Mutating a nanobody against a bacterial ribonuclease P protein

The target is the protein component of bacterial ribonuclease P.

Target sequence: MVPAQNRLKGAKEIKLLFEKGRGAFGILCGIKYRKNNLKISRFAFVVGLKVSKSAVKRNTAKRRLREAVRKHIKETKPGLDVAIIAKQAIIEAKFDQIEKDVVGLFKKIGLL

Starting nanobody, numbered sequentially rather than by an antibody scheme: EVQLVESGGGLVQAGGSLRLFCAASGFIFSNFNFAWLRQAPGKRREWVALIDWDGSIKYADSVKDRFTISRDNAKNTVSLQMNSLKPEDTAIYFCARLFLDSPDLWGQGTQVTVSS

Here is the predicted structure of the unmutated complex.
Amino acid sequence: MVPAQNRLKGAKEIKLLFEKGRGAFGILCGIKYRKNNLKISRFAFVVGLKVSKSAVKRNTAKRRLREAVRKHIKETKPGLDVAIIAKQAIIEAKFDQIEKDVVGLFKKIGLL
Amino acid sequence: EVQLVESGGGLVQAGGSLRLFCAASGFIFSNFNFAWLRQAPGKRREWVALIDWDGSIKYADSVKDRFTISRDNAKNTVSLQMNSLKPEDTAIYFCARLFLDSPDLWGQGTQVTVSS
């Protein structure tokens, strides 16, 4: 459960990250990010149908990504909007692997 | 201006090859997934091939092993190499940008005609 102030909402805002943001790849997920000029960073979680046809598995992956971010949110620097996009490999991954992938990406983009 | 422009279509005999190109502009190409779709006269548009921003590829069963999709992030292009063409491949071929698994930007299309 990411705090409400740290949630990036709205299809238009997420689309802007895809149209104008930078990207980085991990093993289990990727990210797209852009400066927001706010005193906080905001996060969106994207798990598409290509990751799994099972809604249960997609919702589980989404919750696990949210938890990985929540655990580190107080340590994140302000000022970025970030979309975290699951890859298919996330479905069979352990939480520790997901967390390491997320933290590694956050360090790569200067968020941690 | 945000756009996709297809090229490379034409008339070819069965068994021949064509290579289609899709040039993208006005957005960060490397951030998006792309697809080729086609529409034969009187039929609904069908997907042909998909390439994700991470390089993952999928094909429709009807073109598998004959068509190859690729992307060049440095040149902002998507390509479709079409080999062993059949008359049933005759269609207008469209390049599409995908957002959240749905096309949100289309090219004008390029005609491919395969004669017997």
């Amino acid at each position: 459960m990411v705090p409400a102030q740290n949630r990036l909402k709205g299809a238009k805002e997420i689309k802007l990250l895809f149209e104008k943001g930078r990207g980085a790849f991990g093993i289990l997920c990727g990210i797209k990010y852009r400066k927001n000029n706010l005193k906080i960073s905001r996060f969106a979680f994207v798990v598409g149908l290509k990751v799994s046809k099972s809604a249960v598995k997609r919702n589980t992956a989404k919750r696990r990504l949210r938890e990985a971010v929540r655990k580190h949110i107080k340590e994140t620097k302000p000022g970025l909007d970030v979309a975290i996009i699951a890859k298919q490999a996330i479905i069979e991954a352990k939480f520790d692997q997901i967390e390491k992938d997320v933290v590694g990406l956050f360090k790569k983009i200067g968020l941690l | 201006e945000v756009q996709l422009v297809e090229s490379g279509g034409g008339l070819v005999q069965a068994g021949g090859s064509l290579r289609l190109f899709c040039a993208a502009s006005g957005f960060i190409f490397s951030n998006f997934n792309f697809a080729w779709l086609r529409q034969a006269p009187g039929k609904r548009r069908e997907w042909v091939a998909l390439i994700d921003w991470d390089g993952s590829i999928k094909y429709a069963d009807s073109v598998k092993d004959r068509f190859t999709i690729s992307r060049d992030n440095a040149k902002n292009t998507v390509s479709l190499q079409m080999n062993s063409l059949k008359p049933e491949d005759t269609a207008i071929y469209f390049c599409a940008r995908l957002f959240l698994d749905s096309p949100d930007l289309w090219g004008q299309g390029t005609q491919v005609t395969v004669s017997s």

The structures and effects on binding below are a prediction model's presumably sensible guesses, and none has been measured.

The first variant changes the nanobody's Asp52 to Glu in CDR2, and the modelled interaction stays about the same. Asp52 lies against the target's Lys50 and forms a salt bridge with it, whereas the longer Glu only grazes that lysine. Next door, the nanobody's Trp53 trades contact with target Ile85 for target Gly23. Either the salt bridge contributes little or the rearrangement makes up for it. The starting design remains the parent, the sequence on which the next mutation is made.

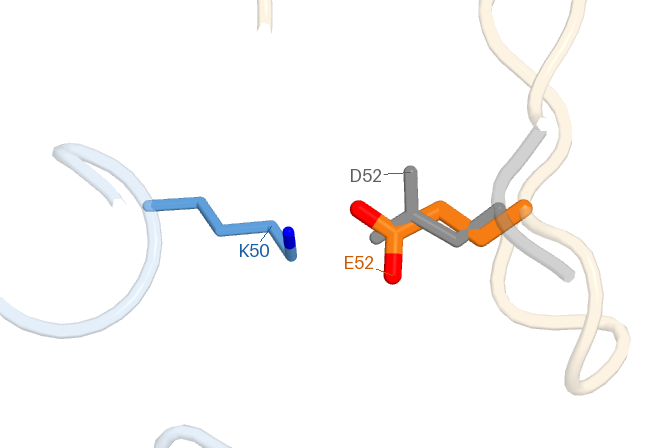
Asp52 to Glu, with the old side chain in gray, the new one in orange and the target's Lys50 in blue. Each close-up shows one of several predicted models, with close polar atoms joined by dashes; a bond that most other predictions lack is treated as absent in the text.

With Asp104 to Gly in CDR3, the modelled interface deteriorates. Asp104 forms a salt bridge with the target's Lys15, and the glycine variant cannot be placed reliably on the target. Loss of the charge pair is a likely cause, although glycine could also loosen the loop. The parent keeps Asp104.

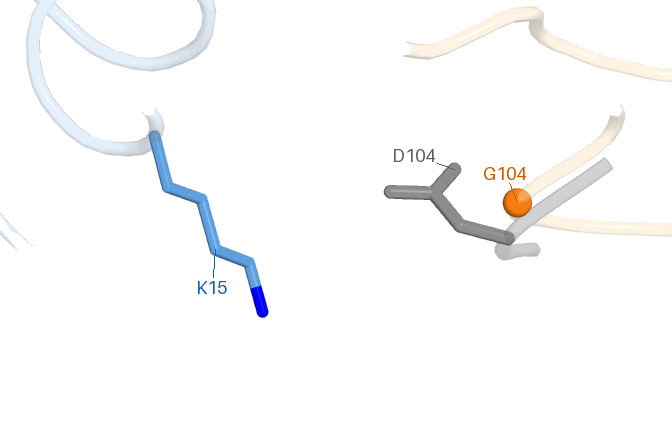
Asp104 to Gly, shown with the target's Lys15.

Asn31 to Arg, in CDR1, is computed to be highly unfavorable. The parent's Asn31 hydrogen bonds to the target backbone at Phe18 and Gly21 while resting against target Phe18 and Lys32. With Arg, no dependable binding geometry emerges. Bonds to a backbone demand a particular reach and angle, which a long arginine probably cannot match, and its positive charge may sit badly near that lysine.

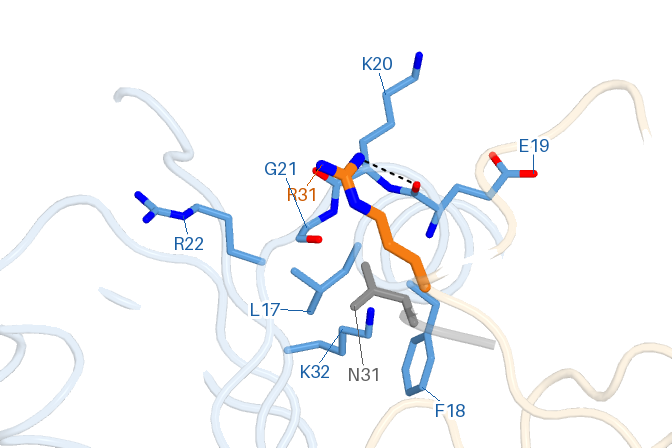
Asn31 to Arg beside target residues Leu17 through Arg22 and Lys32.

Changing Ile28 to Thr, also in CDR1, makes the modelled interaction stronger. Ile28 has a backbone-to-backbone hydrogen bond with the target's Glu19 and leans on both that residue and target Lys20. Thr gives up the packing, keeps the main-chain bond and adds a side-chain hydrogen bond to the Glu19 backbone. Both residues are beta-branched, but only Thr has a hydroxyl, which seems to suit this polar spot better than extra hydrocarbon. This variant becomes the parent.

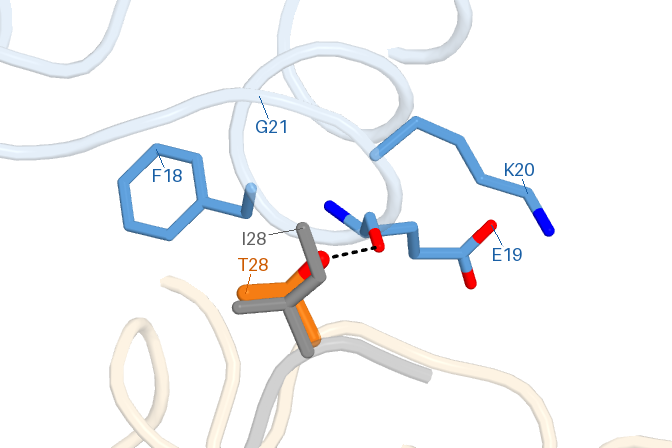
Ile28 to Thr, with the target's Phe18, Glu19, Lys20 and Gly21.

When Asp101 in CDR3 is mutated to Val, the modelled interaction gets weaker. Asp101 hydrogen bonds to the backbone of the target's Leu49, a residue that Val merely brushes. A carboxylate is a good acceptor for a backbone NH, while valine's side chain cannot hydrogen bond and apparently finds too little packing to compensate.

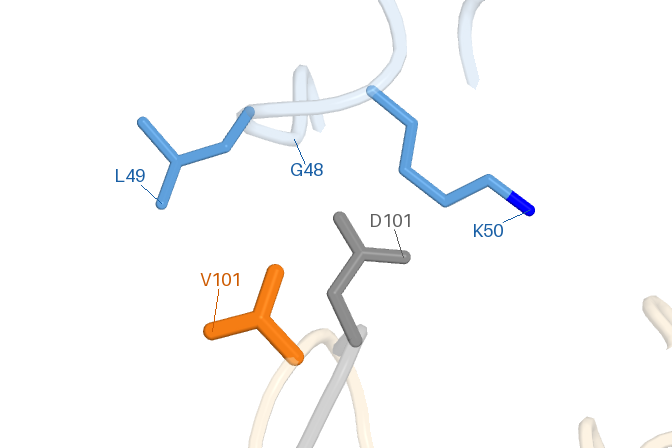
Asp101 to Val next to the target's Gly48, Leu49 and Lys50.

At the same position, Asp101 to Asn is computed to be unfavorable. Asn makes only glancing contact with target Gly48, Leu49 and Lys50, and the hydrogen bond to the backbone disappears. Since Asn is nearly the same size as Asp and still polar, the result suggests that the charged carboxylate itself matters. Asp101 stays.

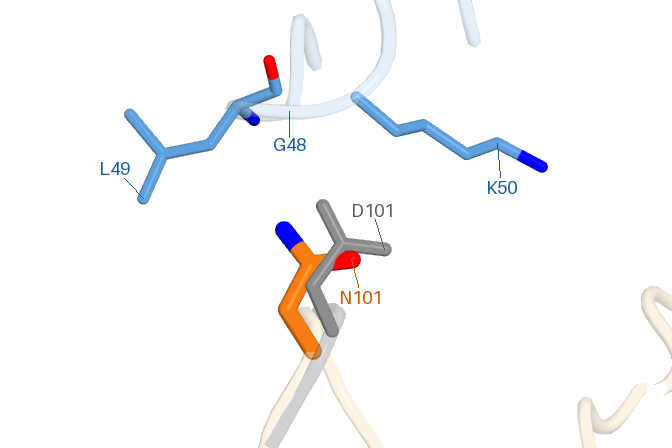
Asp101 to Asn, drawn with target residues Gly48 through Lys50.

Back in CDR1, Asn31 to Pro makes the modelled interface deteriorate sharply. The prediction settles on no trustworthy arrangement of the complex. Proline has no side-chain amide to bond with the target backbone at Phe18 and Gly21, and its ring may distort the loop. Given that Arg and Pro are such different residues, the simplest reading is that both lack the specific fit of Asn.

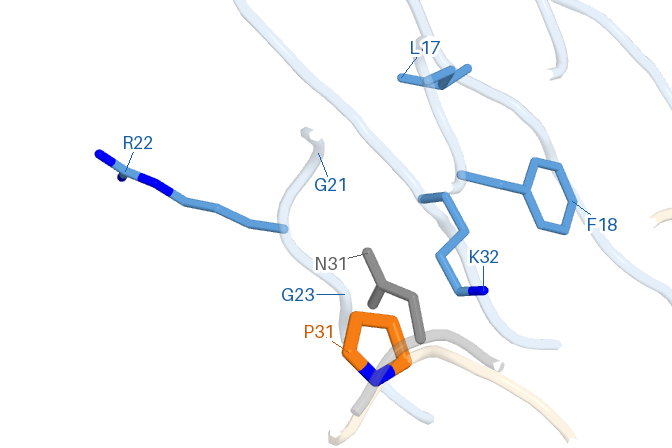
Asn31 to Pro among target residues including Phe18, Gly21 and Lys32.

The next variant takes Phe99 to Ile in CDR3, and the modelled interaction weakens. Phe99 covers Ile14, Lys15 and Phe18 on a target helix, while the smaller Ile reaches only Lys15 and Phe18. Elsewhere, the nanobody's Thr28 loses its main-chain bond to target Glu19, and its Asp54 gains a salt bridge to target Lys87. A broad aromatic ring probably fits this helix face better than a branched aliphatic group, though the distant changes complicate the picture. Phe99 is retained.

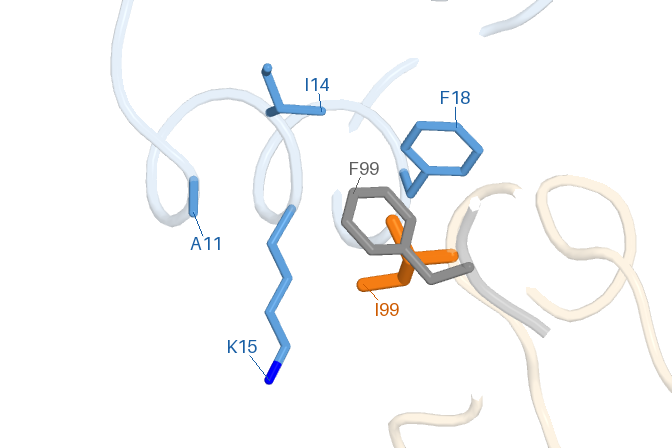
Phe99 to Ile, with Ala11, Ile14, Lys15 and Phe18 of the target.

Mutating Phe32 to Ser in CDR1 leaves the modelled interaction much weaker. The parent's ring sits against the target's Phe18 and Glu19, and the serine variant has no well-defined placement. A small polar side chain presumably leaves that surface uncovered, and it may also give CDR1 less internal support.

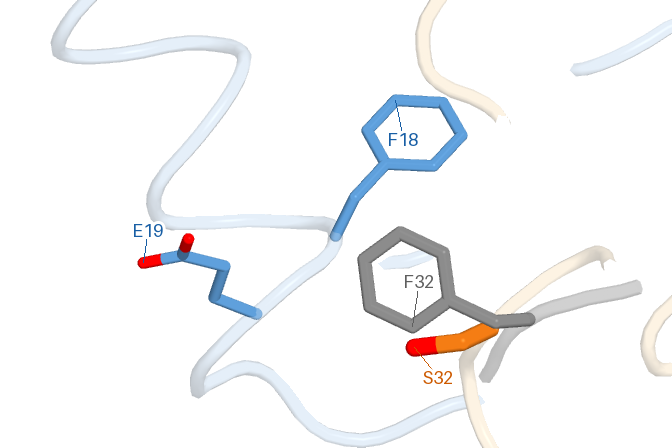
Phe32 to Ser beside the target's Phe18 and Glu19.

Thr28 to Glu, in the same loop, is computed to be unfavorable. The backbone-to-backbone bond with target Glu19 survives, but the additional bond from the Thr hydroxyl is gone. A carboxylate normally cannot donate a hydrogen bond as a hydroxyl can, and a negative charge near Glu19 may add a penalty. The parent keeps Thr28.

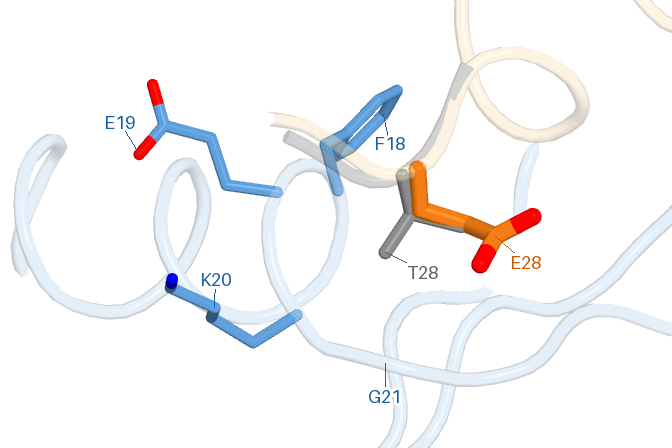
Thr28 to Glu alongside target residues Phe18 through Gly21.

After Arg97 to Tyr in CDR3, the modelled interface deteriorates severely. Arg97 forms a salt bridge with the target's Glu19, although it also lies near the positive charge of target Lys15. The tyrosine variant cannot be positioned with any certainty. Whatever is gained by removing the repulsion appears small beside the loss of the arginine and its charge pair.

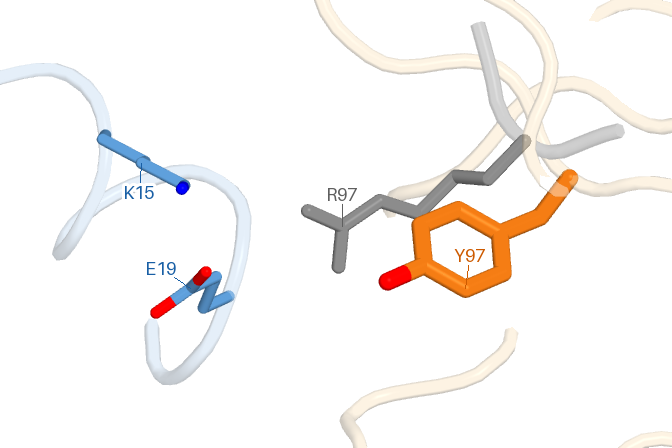
Arg97 to Tyr, shown with the target's Lys15 and Glu19.

In CDR2, Trp53 to Phe makes the modelled interaction far weaker. In the current parent, Trp53 spans Phe25, Gly30 and Lys32 on the target's strands. Phe still meets Phe25 and Lys32 but no longer reaches Gly30. A glycine in a strand leaves a low spot on the surface, and the larger indole plausibly fills it where a phenyl ring falls short. Being aromatic is apparently not enough here.

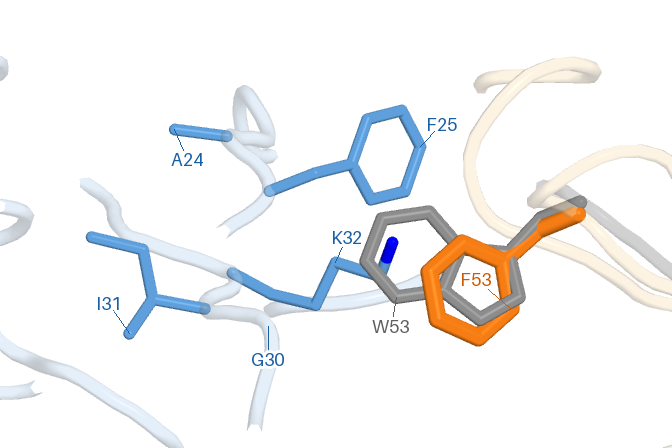
Trp53 to Phe, with target residues including Phe25, Gly30 and Lys32.

One residue along, Asp54 to Glu improves the modelled interface. Asp54 contacts only the target's Phe25 in the parent. Glu keeps that contact and also lies against target Lys87, forming a salt bridge with it. The charge is unchanged, so the benefit probably comes from the extra methylene, which brings the carboxylate within easy reach of the lysine. The new parent carries Thr28 and Glu54.

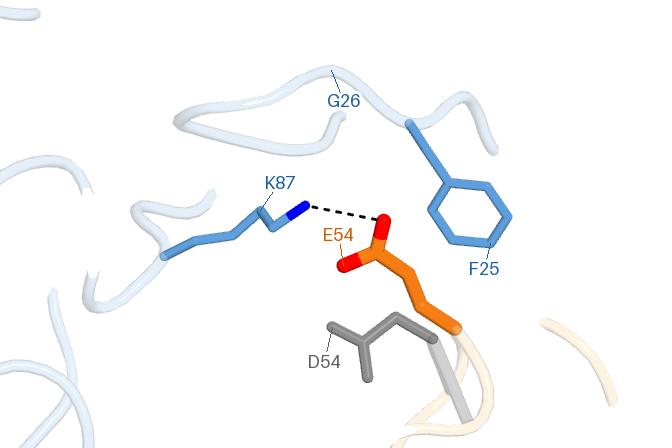
Asp54 to Glu near the target's Phe25, Gly26 and Lys87.

Arg97 to Gly, in CDR3, is computed to be strongly unfavorable. Glycine removes the side chain that pairs with target Glu19, and the predicted complex becomes uncertain. A bulky replacement and a minimal one have now both fared badly, which points to the missing arginine more than to crowding by tyrosine.

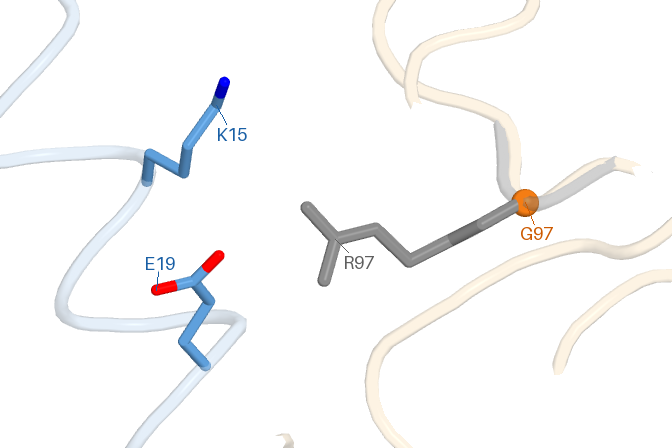
Arg97 to Gly, with the variant laid onto the parent's pose and the target's Lys15 and Glu19 drawn.

Asp101 to Asn is tried again, now alongside Glu54, and the modelled interaction gets weaker. In this parent, Asp101 hydrogen bonds to the target backbone at Leu49 and Lys50 and rests against Lys50. Asn only skims that lysine, and the nanobody's Leu100 loses its contact with target Val46. The same outcome in a different background supports a preference for negative charge here, so Asp101 is kept.

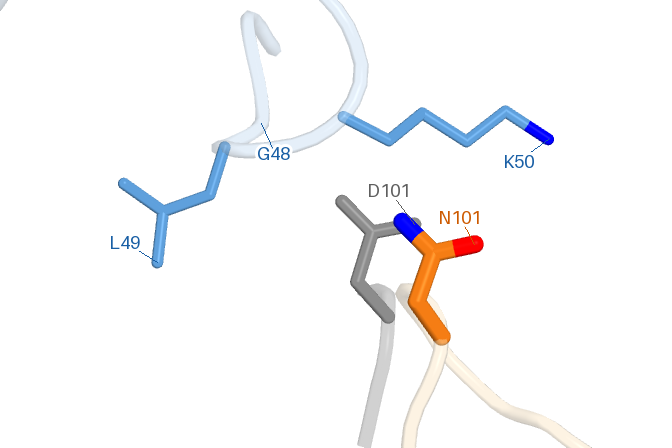
Asp101 to Asn, shown with Gly48, Leu49 and Lys50 of the target.

With Phe99 to Tyr in CDR3, the modelled interface improves greatly. The ring stays against target Lys15 and Phe18 and lets go of Ile14, while the new hydroxyl hydrogen bonds to the Lys15 backbone. Other contacts shift too. The backbone of the nanobody's Gly26 gains a hydrogen bond to target Lys20, and its Asp104 comes near the like charge of target Glu19. The nanobody's Leu100 loses contact with target Val46, and its Asp101 no longer bonds to the backbone of target Leu49.

Tyrosine probably helps by adding a polar anchor while keeping the aromatic surface that Ile lacks. With so many accompanying shifts, though, the gain cannot be assigned to that hydrogen bond alone. Tyr99 joins Thr28 and Glu54 in the parent.

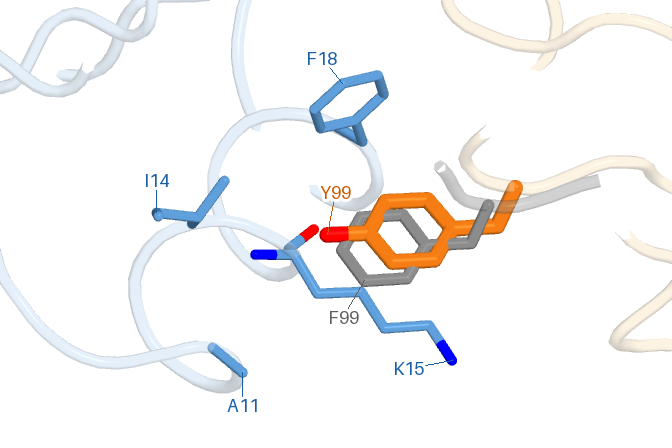
Phe99 to Tyr beside the target's Ala11, Ile14, Lys15 and Phe18.

Changing Glu54 to Asp, the starting residue at this CDR2 position, weakens the modelled interaction. Asp still touches target Lys87 and keeps the salt bridge, but it loses contact with target Phe25. The nanobody's Trp53 also comes away from target Gly23, while its Asp52 gains a salt bridge to target Lys50. Reaching Lys87 is therefore not the whole explanation for Glu. Its advantage seems to be that it engages the lysine and Phe25 together, and it stays in the parent.

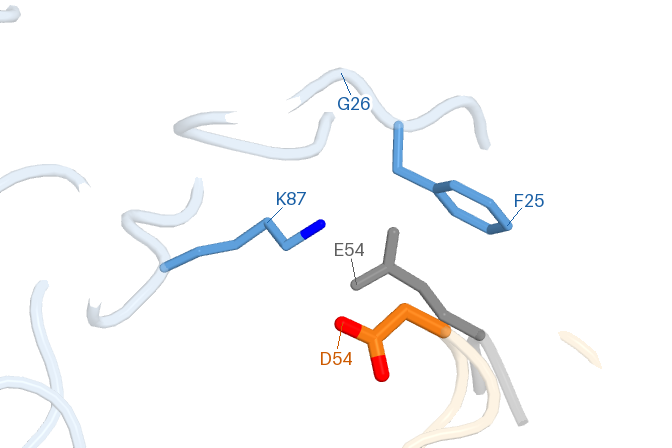
Glu54 to Asp, with Phe25, Gly26 and Lys87 of the target.

Glu54 to Lys is computed to be very unfavorable. It replaces the acidic partner of target Lys87 with another positive charge, and no convincing binding mode is found. Turning an attraction into a repulsion is the likely reason, and the mutation is not carried forward.

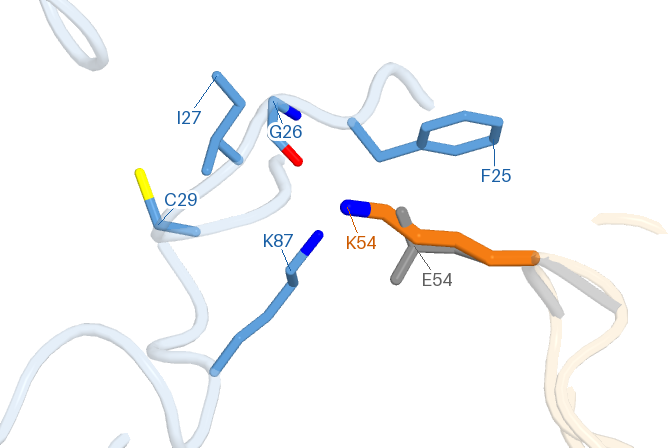
Glu54 to Lys, with the variant laid onto the parent's pose near target residues including Phe25 and Lys87.

The best design overall combines Ile28 to Thr, Asp54 to Glu and Phe99 to Tyr. Its modelled interaction is much stronger than that of the starting nanobody, and its interface is predicted with confidence.

Final sequence: EVQLVESGGGLVQAGGSLRLFCAASGFTFSNFNFAWLRQAPGKRREWVALIDWEGSIKYADSVKDRFTISRDNAKNTVSLQMNSLKPEDTAIYFCARLYLDSPDLWGQGTQVTVSS

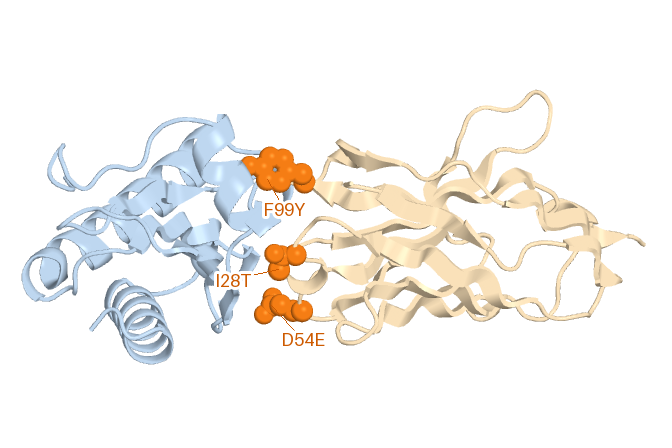
The whole final complex, with the target in pale blue, the nanobody in pale orange and the side chains that differ from the start as orange spheres.

Taken together, the predictions favor a binder that combines aromatic packing with hydrogen bonds to the target's backbone from Lys15 to Gly21. On the nanobody, that means a small hydroxyl-bearing Thr at 28, the short amide of Asn at 31, a Phe ring at 32 and Tyr at 99, which supplies both a ring and a hydroxyl. Over the target's strands, around Phe25, Gly30 and Lys32, they favor the full indole of Trp at nanobody position 53.

They also favor matched charges. In the final model, the nanobody's Glu54, Asp101 and Asp104 pair with the target's Lys87, Lys50 and Lys15 respectively, and its Arg97 pairs with target Glu19. Nanobody position 52 appears less demanding, since Asp and Glu fare alike in the starting background. The changes predicted to hurt are shrinking the aromatics at 32, 53 or 99, replacing Asn31 or Arg97, neutralizing Asp101 or Asp104, putting Glu at 28, and shortening the acid at 54 or reversing its charge.